A surface that mixes an oily helix, exposed carboxylates and open loops poses an awkward chemical problem: a binder must cover the hydrocarbon without stranding polar groups that lose their water. Here that surface belongs to a phage head-tail connector protein from Planococcaceae, and the binder is a nanobody. All structures and binding effects described come from computer prediction, and none has been measured in a laboratory.

Target sequence: MDYKPSEKDIDEIKSINGISAEVTKHDDYYRTMLPMLLEVVVGHTNNTFGGVYPDGSINLPGPVKIYLAKALERSLMTTGLKSRSMGSVSYSYDTSVPKELEGFLAPYKKVRFRASR

Starting nanobody: QVQLQESGGGLVMTGGSLRLSCAVSGRPIGLLAVAWFRQAPGKEREFVSGMLGFTGISYSADSVKDRFTISRDKTKNTVYLQMNSLKPEDTAVYYCAAARLRILRLVLRPEDVDYWGQGTQVTVSS

Folding the sequences together gives this model.
């Protein structure tokens, strides 16, 4: 199933970052970037969090939601503004996990899946 | 060891359709960025369509975006490229590509790719 952030998911992200639900100017950016950042979380933790439901939702722990909110804030300030003006923001991101945010993901890391033999 | 095996290439008339498949072994595609590239004779390998394996967000090159659709089946660990309204300029070897998610790009560059398939020939005749 494909992940599809809901309006509730967007409002939750804004709330974590101290942004009023009434401030909607970046909502489309959030909808585009949340799937990208969630992909980073899954790849980094080797954890699918039970997978994506048929309605496109995913059950995420609170700390992972906090990570997504903070990572989104950083992405908007550094890559989104520059790349959007050049038309490439949605296609090329460096989404490595910042050291400051690692603690939100560390408890959810699983043994890295390895291809062998 | 991650391996990619393409199938579904062949000869087709202009206006026809083909579906390429890429069987992935050794790693779940939900932990990969996946893409199709193509290389026509005398040209450089170019990006066609890409997808993030877990969330399913995708992007296709402008030259094909209305005709080609990337998809995947996570349970079969397989990536697909549905090619419709084929034109002679689509003639190329098509490569399945995958990258680990250490640096995330929806439009992969060849240097971002960790794993390549061997390629499958698509020939579109008039």
């Amino acid at each position: 199933m494909d992940y599809k952030p809901s309006e509730k998911d967007i409002d939750e992200i804004k709330s974590i970052n101290g942004i009023s639900a009434e401030v909607t100017k970046h909502d489309d950016y959030y909808r585009t970037m949340l799937p990208m950042l969630l992909e980073v979380v899954v790849g980094h933790t080797n954890n699918t969090f039970g997978g994506v439901y048929p309605d496109g939702s995913i059950n995420l722990p609170g700390p992972v939601k906090i990570y997504l909110a903070k990572a989104l804030e950083r992405s908007l300030m550094t890559t989104g503004l520059k790349s959007r003006s050049m038309g490439s923001v949605s296609y090329s991101y460096d989404t490595s996990v910042p050291k400051e945010l690692e603690g939100f993901l560390a408890p959810y890391k699983k043994v890295r899946f390895r291809a062998s033999r | 060891q991650v391996q990619l095996q393409e199938s579904g290439g062949g000869l087709v008339m202009t206006g026809g359709s083909l579906r390429l498949s890429c069987a992935v072994s050794g790693r779940p595609i939900g932990l990969l960025a996946v893409a199709w590239f193509r290389q026509a004779p005398g040209k450089e390998r170019e990006f066609v369509s890409g997808m993030l394996g877990f969330t399913g967000i995708s992007y296709s090159a402008d030259s094909v975006k209305d005709r080609f659709t990337i998809s995947r089946d996570k349970t079969k660990n397989t990536v697909y490229l549905q090619m419709n309204s084929l034109k002679p300029e689509d003639t190329a070897v098509y490569y399945c590509a995958a990258a680990r998610l250490r640096i995330l790009r929806l439009v992969l560059r060849p240097e971002d790719v960790d794993y390549w398939g061997q390629g499958t020939q698509v020939t579109v005749s008039s």

Numbering runs sequentially along each chain, without an antibody scheme. The nanobody's CDR2 starts against the target helix bearing Met36 and Glu39, while CDR3 reaches the target loop around Tyr91 and Tyr93. Each round changes the nanobody and is compared with the parent sequence, the best design so far.

Problem: What does G53F+G56D do in CDR2?

Solution: It is predicted to diminish binding greatly, so the parent sequence stays. Gly53 donates a backbone hydrogen bond to target Glu39, and Gly56 grazes target Asp2. The variant cannot be placed reliably. Phenylalanine may crowd the helix, or aspartate may repel Asp2.

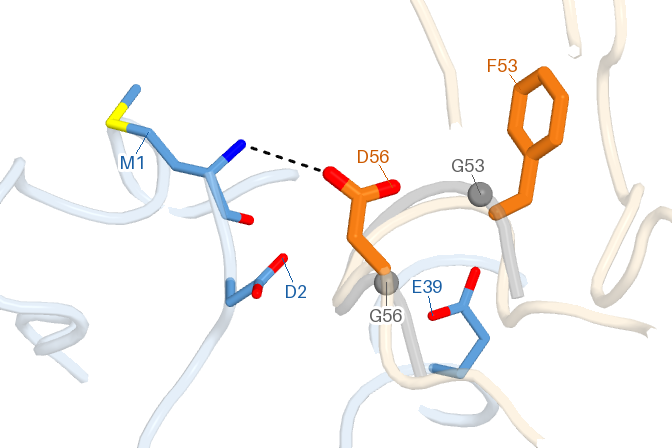
G53F+G56D near target Met1, Asp2 and Glu39, with old side chains gray, new ones orange and target residues blue. In every panel, a dashed line is a polar contact in that particular model; the text goes by what most predictions agree on, which may be fewer bonds.

Problem: How does I57T+V107L fare?

Solution: Affinity is expected to stay about level, and neither change is kept. In CDR2, Ile57 rests against target Pro35 and Met36, whereas the smaller threonine only brushes Pro35. In CDR3, Leu107 loses valine's faint contact with target Tyr91, while neighboring Leu106 gains Met36. The lost contacts seem minor or compensated.

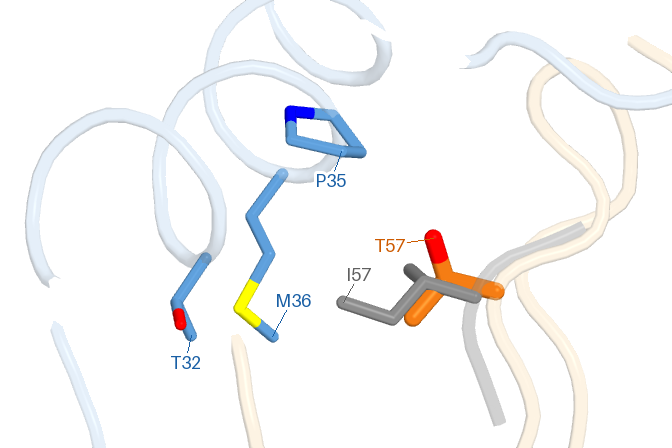
I57T beside target Thr32, Pro35 and Met36.

Problem: What follows from Y59W+L106I?

Solution: No clear shift in binding is predicted, leaving the parent sequence in place. CDR2's Tyr59 leans on target Tyr91, but tryptophan finds no lasting partner. Ile106 exchanges leucine's backbone bond to Tyr91 for nonpolar contact with target Met36. These particular links to Tyr91 appear replaceable.

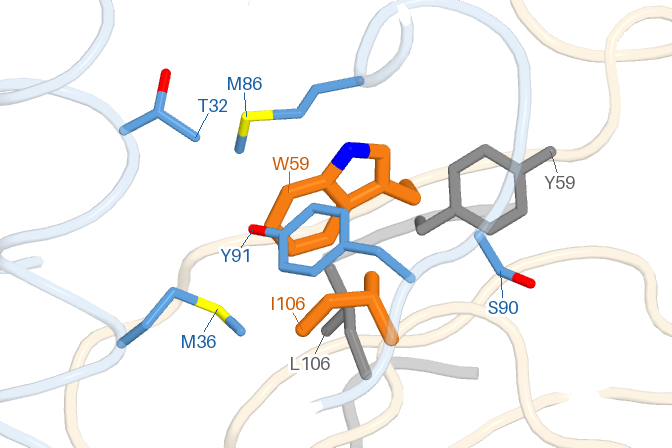
Y59W+L106I with target Met36, Ser90 and Tyr91.

Problem: What happens to CDR3 with L101G+V107G?

Solution: This is expected to hurt, and it is dropped. Leu101 lies against target Glu39, while glycine merely skims target Thr95. Position 107 remains marginal, and the nanobody's Leu104 loses target Met36. Removing both side chains probably costs buried surface and loosens the loop.

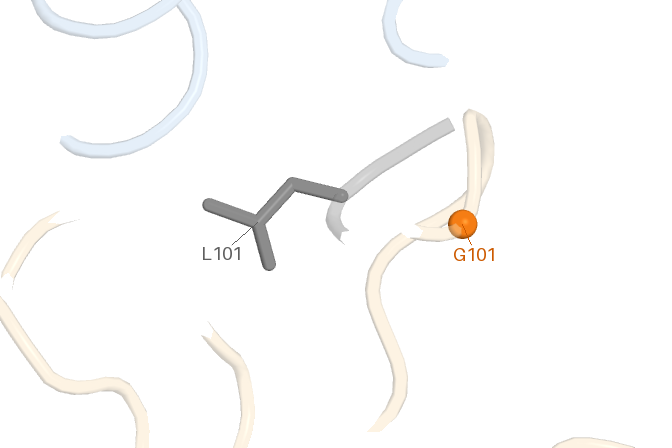
L101G, with the old binder laid onto the new pose and no target residue close enough to draw.

Problem: How does CDR3 respond to R105T+L106V?

Solution: The variant is expected to be a weaker binder and is set aside. Arg105 contacts target Ser92, and Leu106 pairs backbones with target Tyr91. The replacements yield no trustworthy pose. Both are short and branch near the backbone, so they may lack the reach or shape this stretch needs.

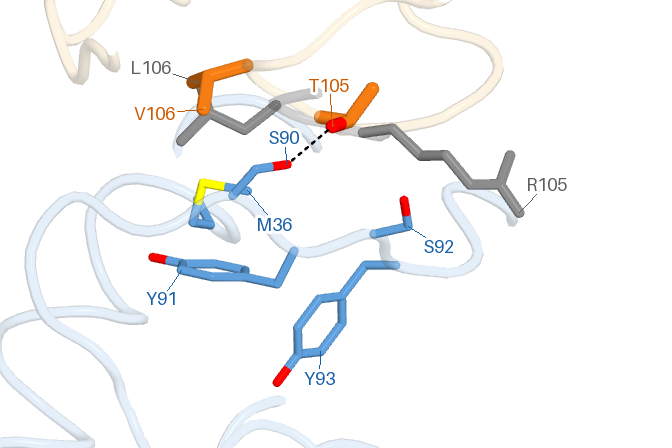
R105T+L106V near target Tyr91, Ser92 and Tyr93.

Problem: What is the effect of P28R+Y59H?

Solution: Predicted binding hardly moves, and the parent sequence remains. CDR1's Pro28 touches target Phe113, a contact arginine does not maintain. His59 trades target Tyr91 for glancing contact with target Gly87 and Ser88. As in the earlier round at position 59, the tyrosine looks dispensable.

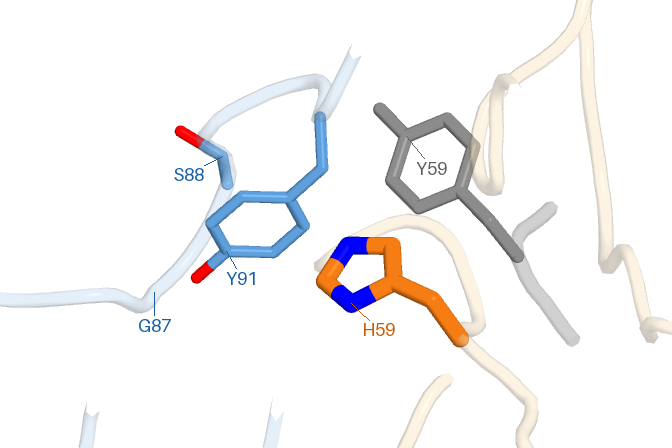
Y59H with target Gly87, Ser88 and Tyr91.

Problem: Where does F54N+R102P lead?

Solution: It is expected to reduce affinity sharply and is discarded. CDR2's Phe54 nestles among target Leu38, Val42, Thr48, Val52 and Ile58, while CDR3's Arg102 has no regular partner. No dependable complex emerges for the variant. Small, polar asparagine seems ill suited to that largely hydrophobic pocket, though proline could also distort CDR3.

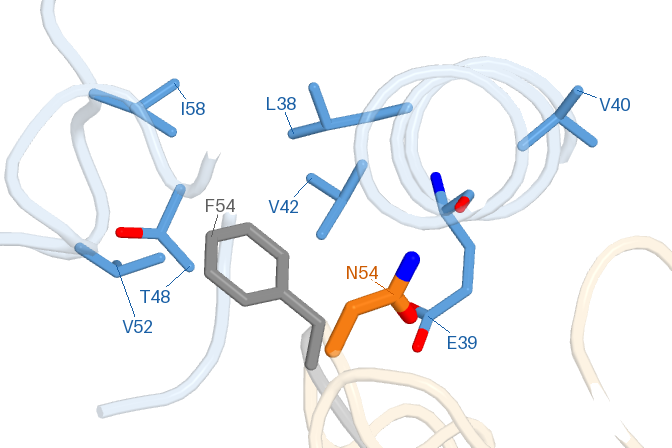
F54N laid onto the earlier design's pose, among target Leu38, Val42, Thr48, Val52 and Ile58.

Problem: What comes of L31R+I103M?

Solution: The pair is predicted to boost binding and becomes the parent sequence. CDR1's Leu31 only grazes the target, whereas arginine hydrogen-bonds to target Asn46, albeit near the like charge of target Arg112. In CDR3, flexible Met103 settles against target Asp94, where isoleucine just brushed target Tyr93. Either new contact could account for the gain.

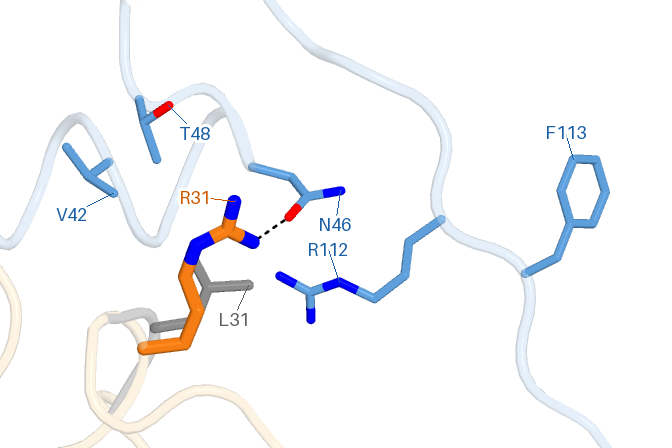
L31R near target Val42, Asn46, Arg112 and Phe113.

Problem: How does G56E+R100H+L106Y compare?

Solution: A steep fall in affinity is expected, so none is retained. Gly56 sits by target Asp2, CDR3's Arg100 has no stable contact, and Leu106 holds target Tyr91 through both packing and a backbone bond. The variant's pose is too uncertain to read. Acid at position 56 again faces Asp2, a plausible but unisolated cause.

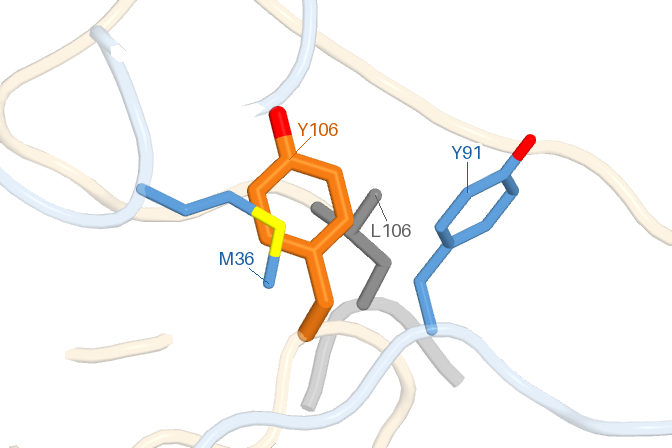
L106Y laid onto the earlier design's pose, beside target Met36 and Tyr91.

Problem: What does R31G+V107L do?

Solution: It is expected to enhance affinity substantially, and both changes carry forward. Gly31 gives up the bond to target Asn46, escapes target Arg112 and makes a backbone hydrogen bond to target Glu39. Leu107 loses valine's contact with target Ser90. Elsewhere, framework Lys74 bonds to target Met1 and Leu101 gains target Val40, while positions 57, 103 and 104 shed some contacts. V107L appeared in a neutral round, which suggests that glycine matters more, perhaps by letting the backbone approach Glu39.

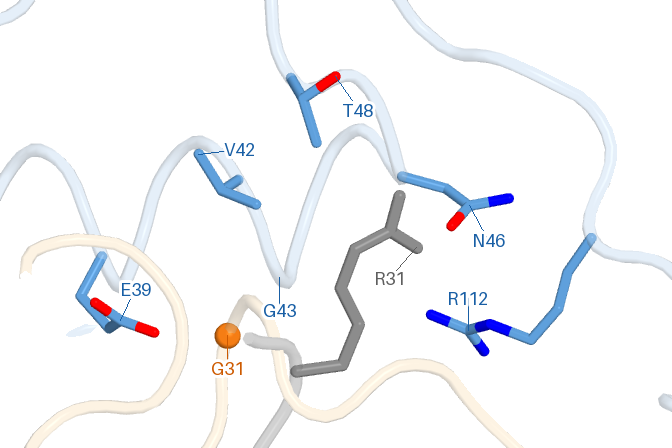
R31G with target Glu39, Val42, Asn46 and Arg112.

Problem: What results from I29T+G53L+F54W?

Solution: Binding is predicted to diminish markedly, and the parent sequence stands. CDR1's Thr29 replaces a faint touch on target Glu39 with a hydrogen bond to target Asn46. Positions 53 and 54 keep their backbone bonds to Glu39, but tryptophan loses target Leu38, Val52 and Ile58. Framework Arg72 and Lys74 also release target Met1. The added bulk may keep CDR2 from seating fully.

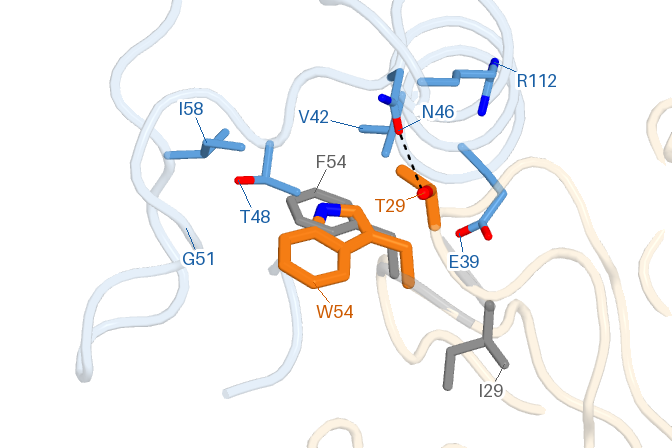
I29T+F54W with target Glu39, Val42, Asn46, Thr48 and Ile58.

Problem: How does F54L+M103I turn out?

Solution: This is expected to be a much weaker binder and is not adopted. Leu54 retains target Val42, Thr48 and Val52 but misses Leu38, Gly51 and Ile58. Position 103 contacts target Ser92 either way. Tyr59 and Arg105 gain contacts with target Gly87 and Ser90, respectively, while Lys74 loses its bond. An underfilled pocket is the likeliest explanation, suggesting that hydrophobicity alone is insufficient at 54.

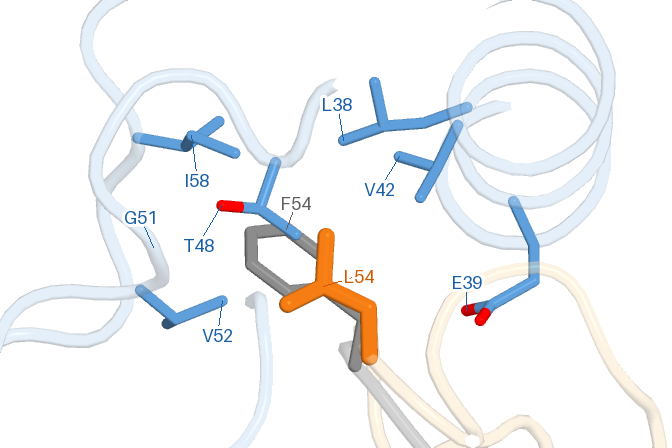
F54L among target Leu38, Val42, Thr48, Gly51, Val52 and Ile58.

Problem: What is the outcome of L52H+L104D?

Solution: It is expected to hurt badly, so it goes no further. CDR2's Leu52 covers target Met36 and Glu39, and Leu104 now lies against target Met33, Met36 and Leu37. The variant has no credible placement. Burying polar groups, especially aspartate, against this oily face probably costs too much lost hydration.

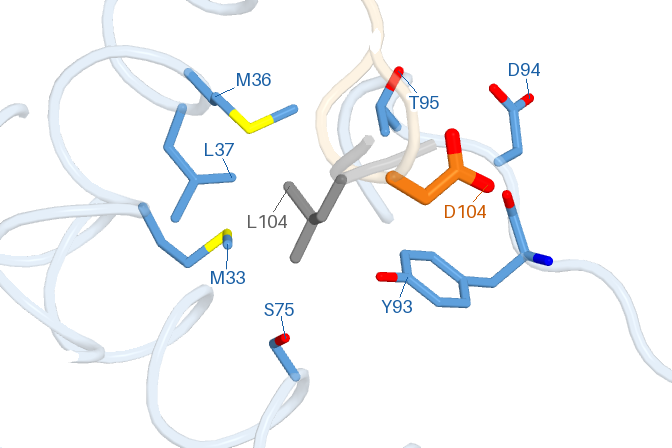
L104D laid onto the earlier design's pose, near target Met33, Met36 and Leu37.

Problem: What about I57T+L104F+L106W?

Solution: These changes are predicted to boost binding and form the new parent sequence. Thr57 loosens contact with target Pro35, which Leu52 picks up. Phe104 gives up target Met33 and Leu37, keeps Met36 and pairs backbones with target Tyr93. Where Leu106 grazed Met36, tryptophan lies against target Val89 and bonds to its backbone. Tyr59 also reaches Val89, and Arg102 pairs with target Ser96. The aromatics may align CDR3 with the target loop, though neither is tested alone.

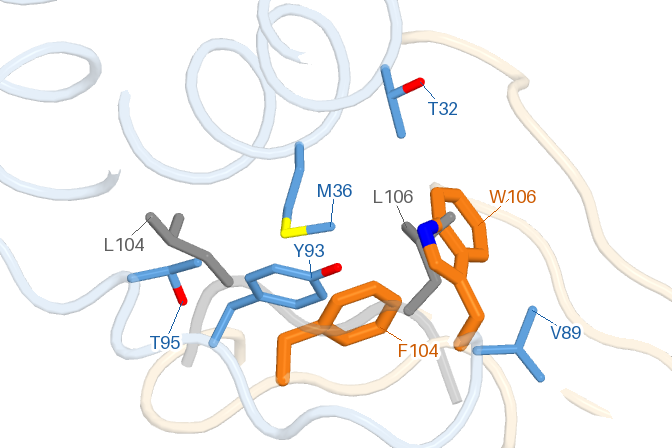
L104F+L106W, with the old binder laid onto the new pose, near target Met36, Val89 and Tyr93.

Problem: What does G31Y+G56K+T57F bring?

Solution: A large loss of affinity is expected, and the parent sequence is kept. Gly31 bonds to target Glu39, while Gly56 and Thr57 lightly touch target Asp2 and Pro35. The bulkier variant cannot be positioned with confidence. Tyrosine may block the approach to Glu39. Positive charge at 56 also accompanies a loss, so space or backbone shape may matter there more than charge.

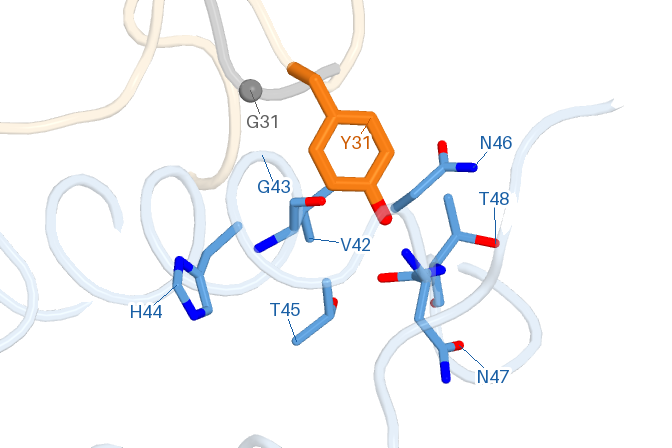
G31Y laid onto the earlier design's pose, near target Val42, Gly43 and Asn46.

The best design overall carries L31G+I57T+I103M+L104F+L106W+V107L. It has a confidently modelled interface and is expected to be a much stronger binder than the starting nanobody.

Final sequence: QVQLQESGGGLVMTGGSLRLSCAVSGRPIGGLAVAWFRQAPGKEREFVSGMLGFTGTSYSADSVKDRFTISRDKTKNTVYLQMNSLKPEDTAVYYCAAARLRMFRWLLRPEDVDYWGQGTQVTVSS

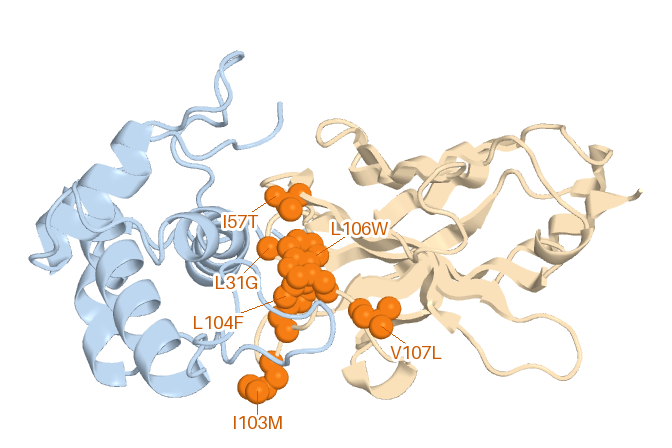
The whole final complex, with the target pale blue, the binder pale orange and side chains that differ from the start as orange spheres.

For this target, the predictions favor surrounding Glu39 with hydrogen bonds from nanobody Gly31, Gly53, Phe54 and Thr55, mostly through the backbone. They favor phenylalanine at 54 for the pocket around target Val42, Val52 and Ile58, and nonpolar side chains at 52, 101 and 104 over the helix bearing Met36 and Val40. CDR3 does best pairing backbones with the target loop from Val89 to Ser96, with methionine at 103 and aromatics at 104 and 106. Framework Arg72 and Lys74 supply positive groups for the target's Met1 backbone, with Arg72 also bridging to Asp2. Positions 28, 57 and 59 look more forgiving.

Although the changes all come in combinations, the predictions argue against replacing the glycines at 31, 53 and 56, resizing Phe54, stripping Leu101, or putting polar side chains against target Met36.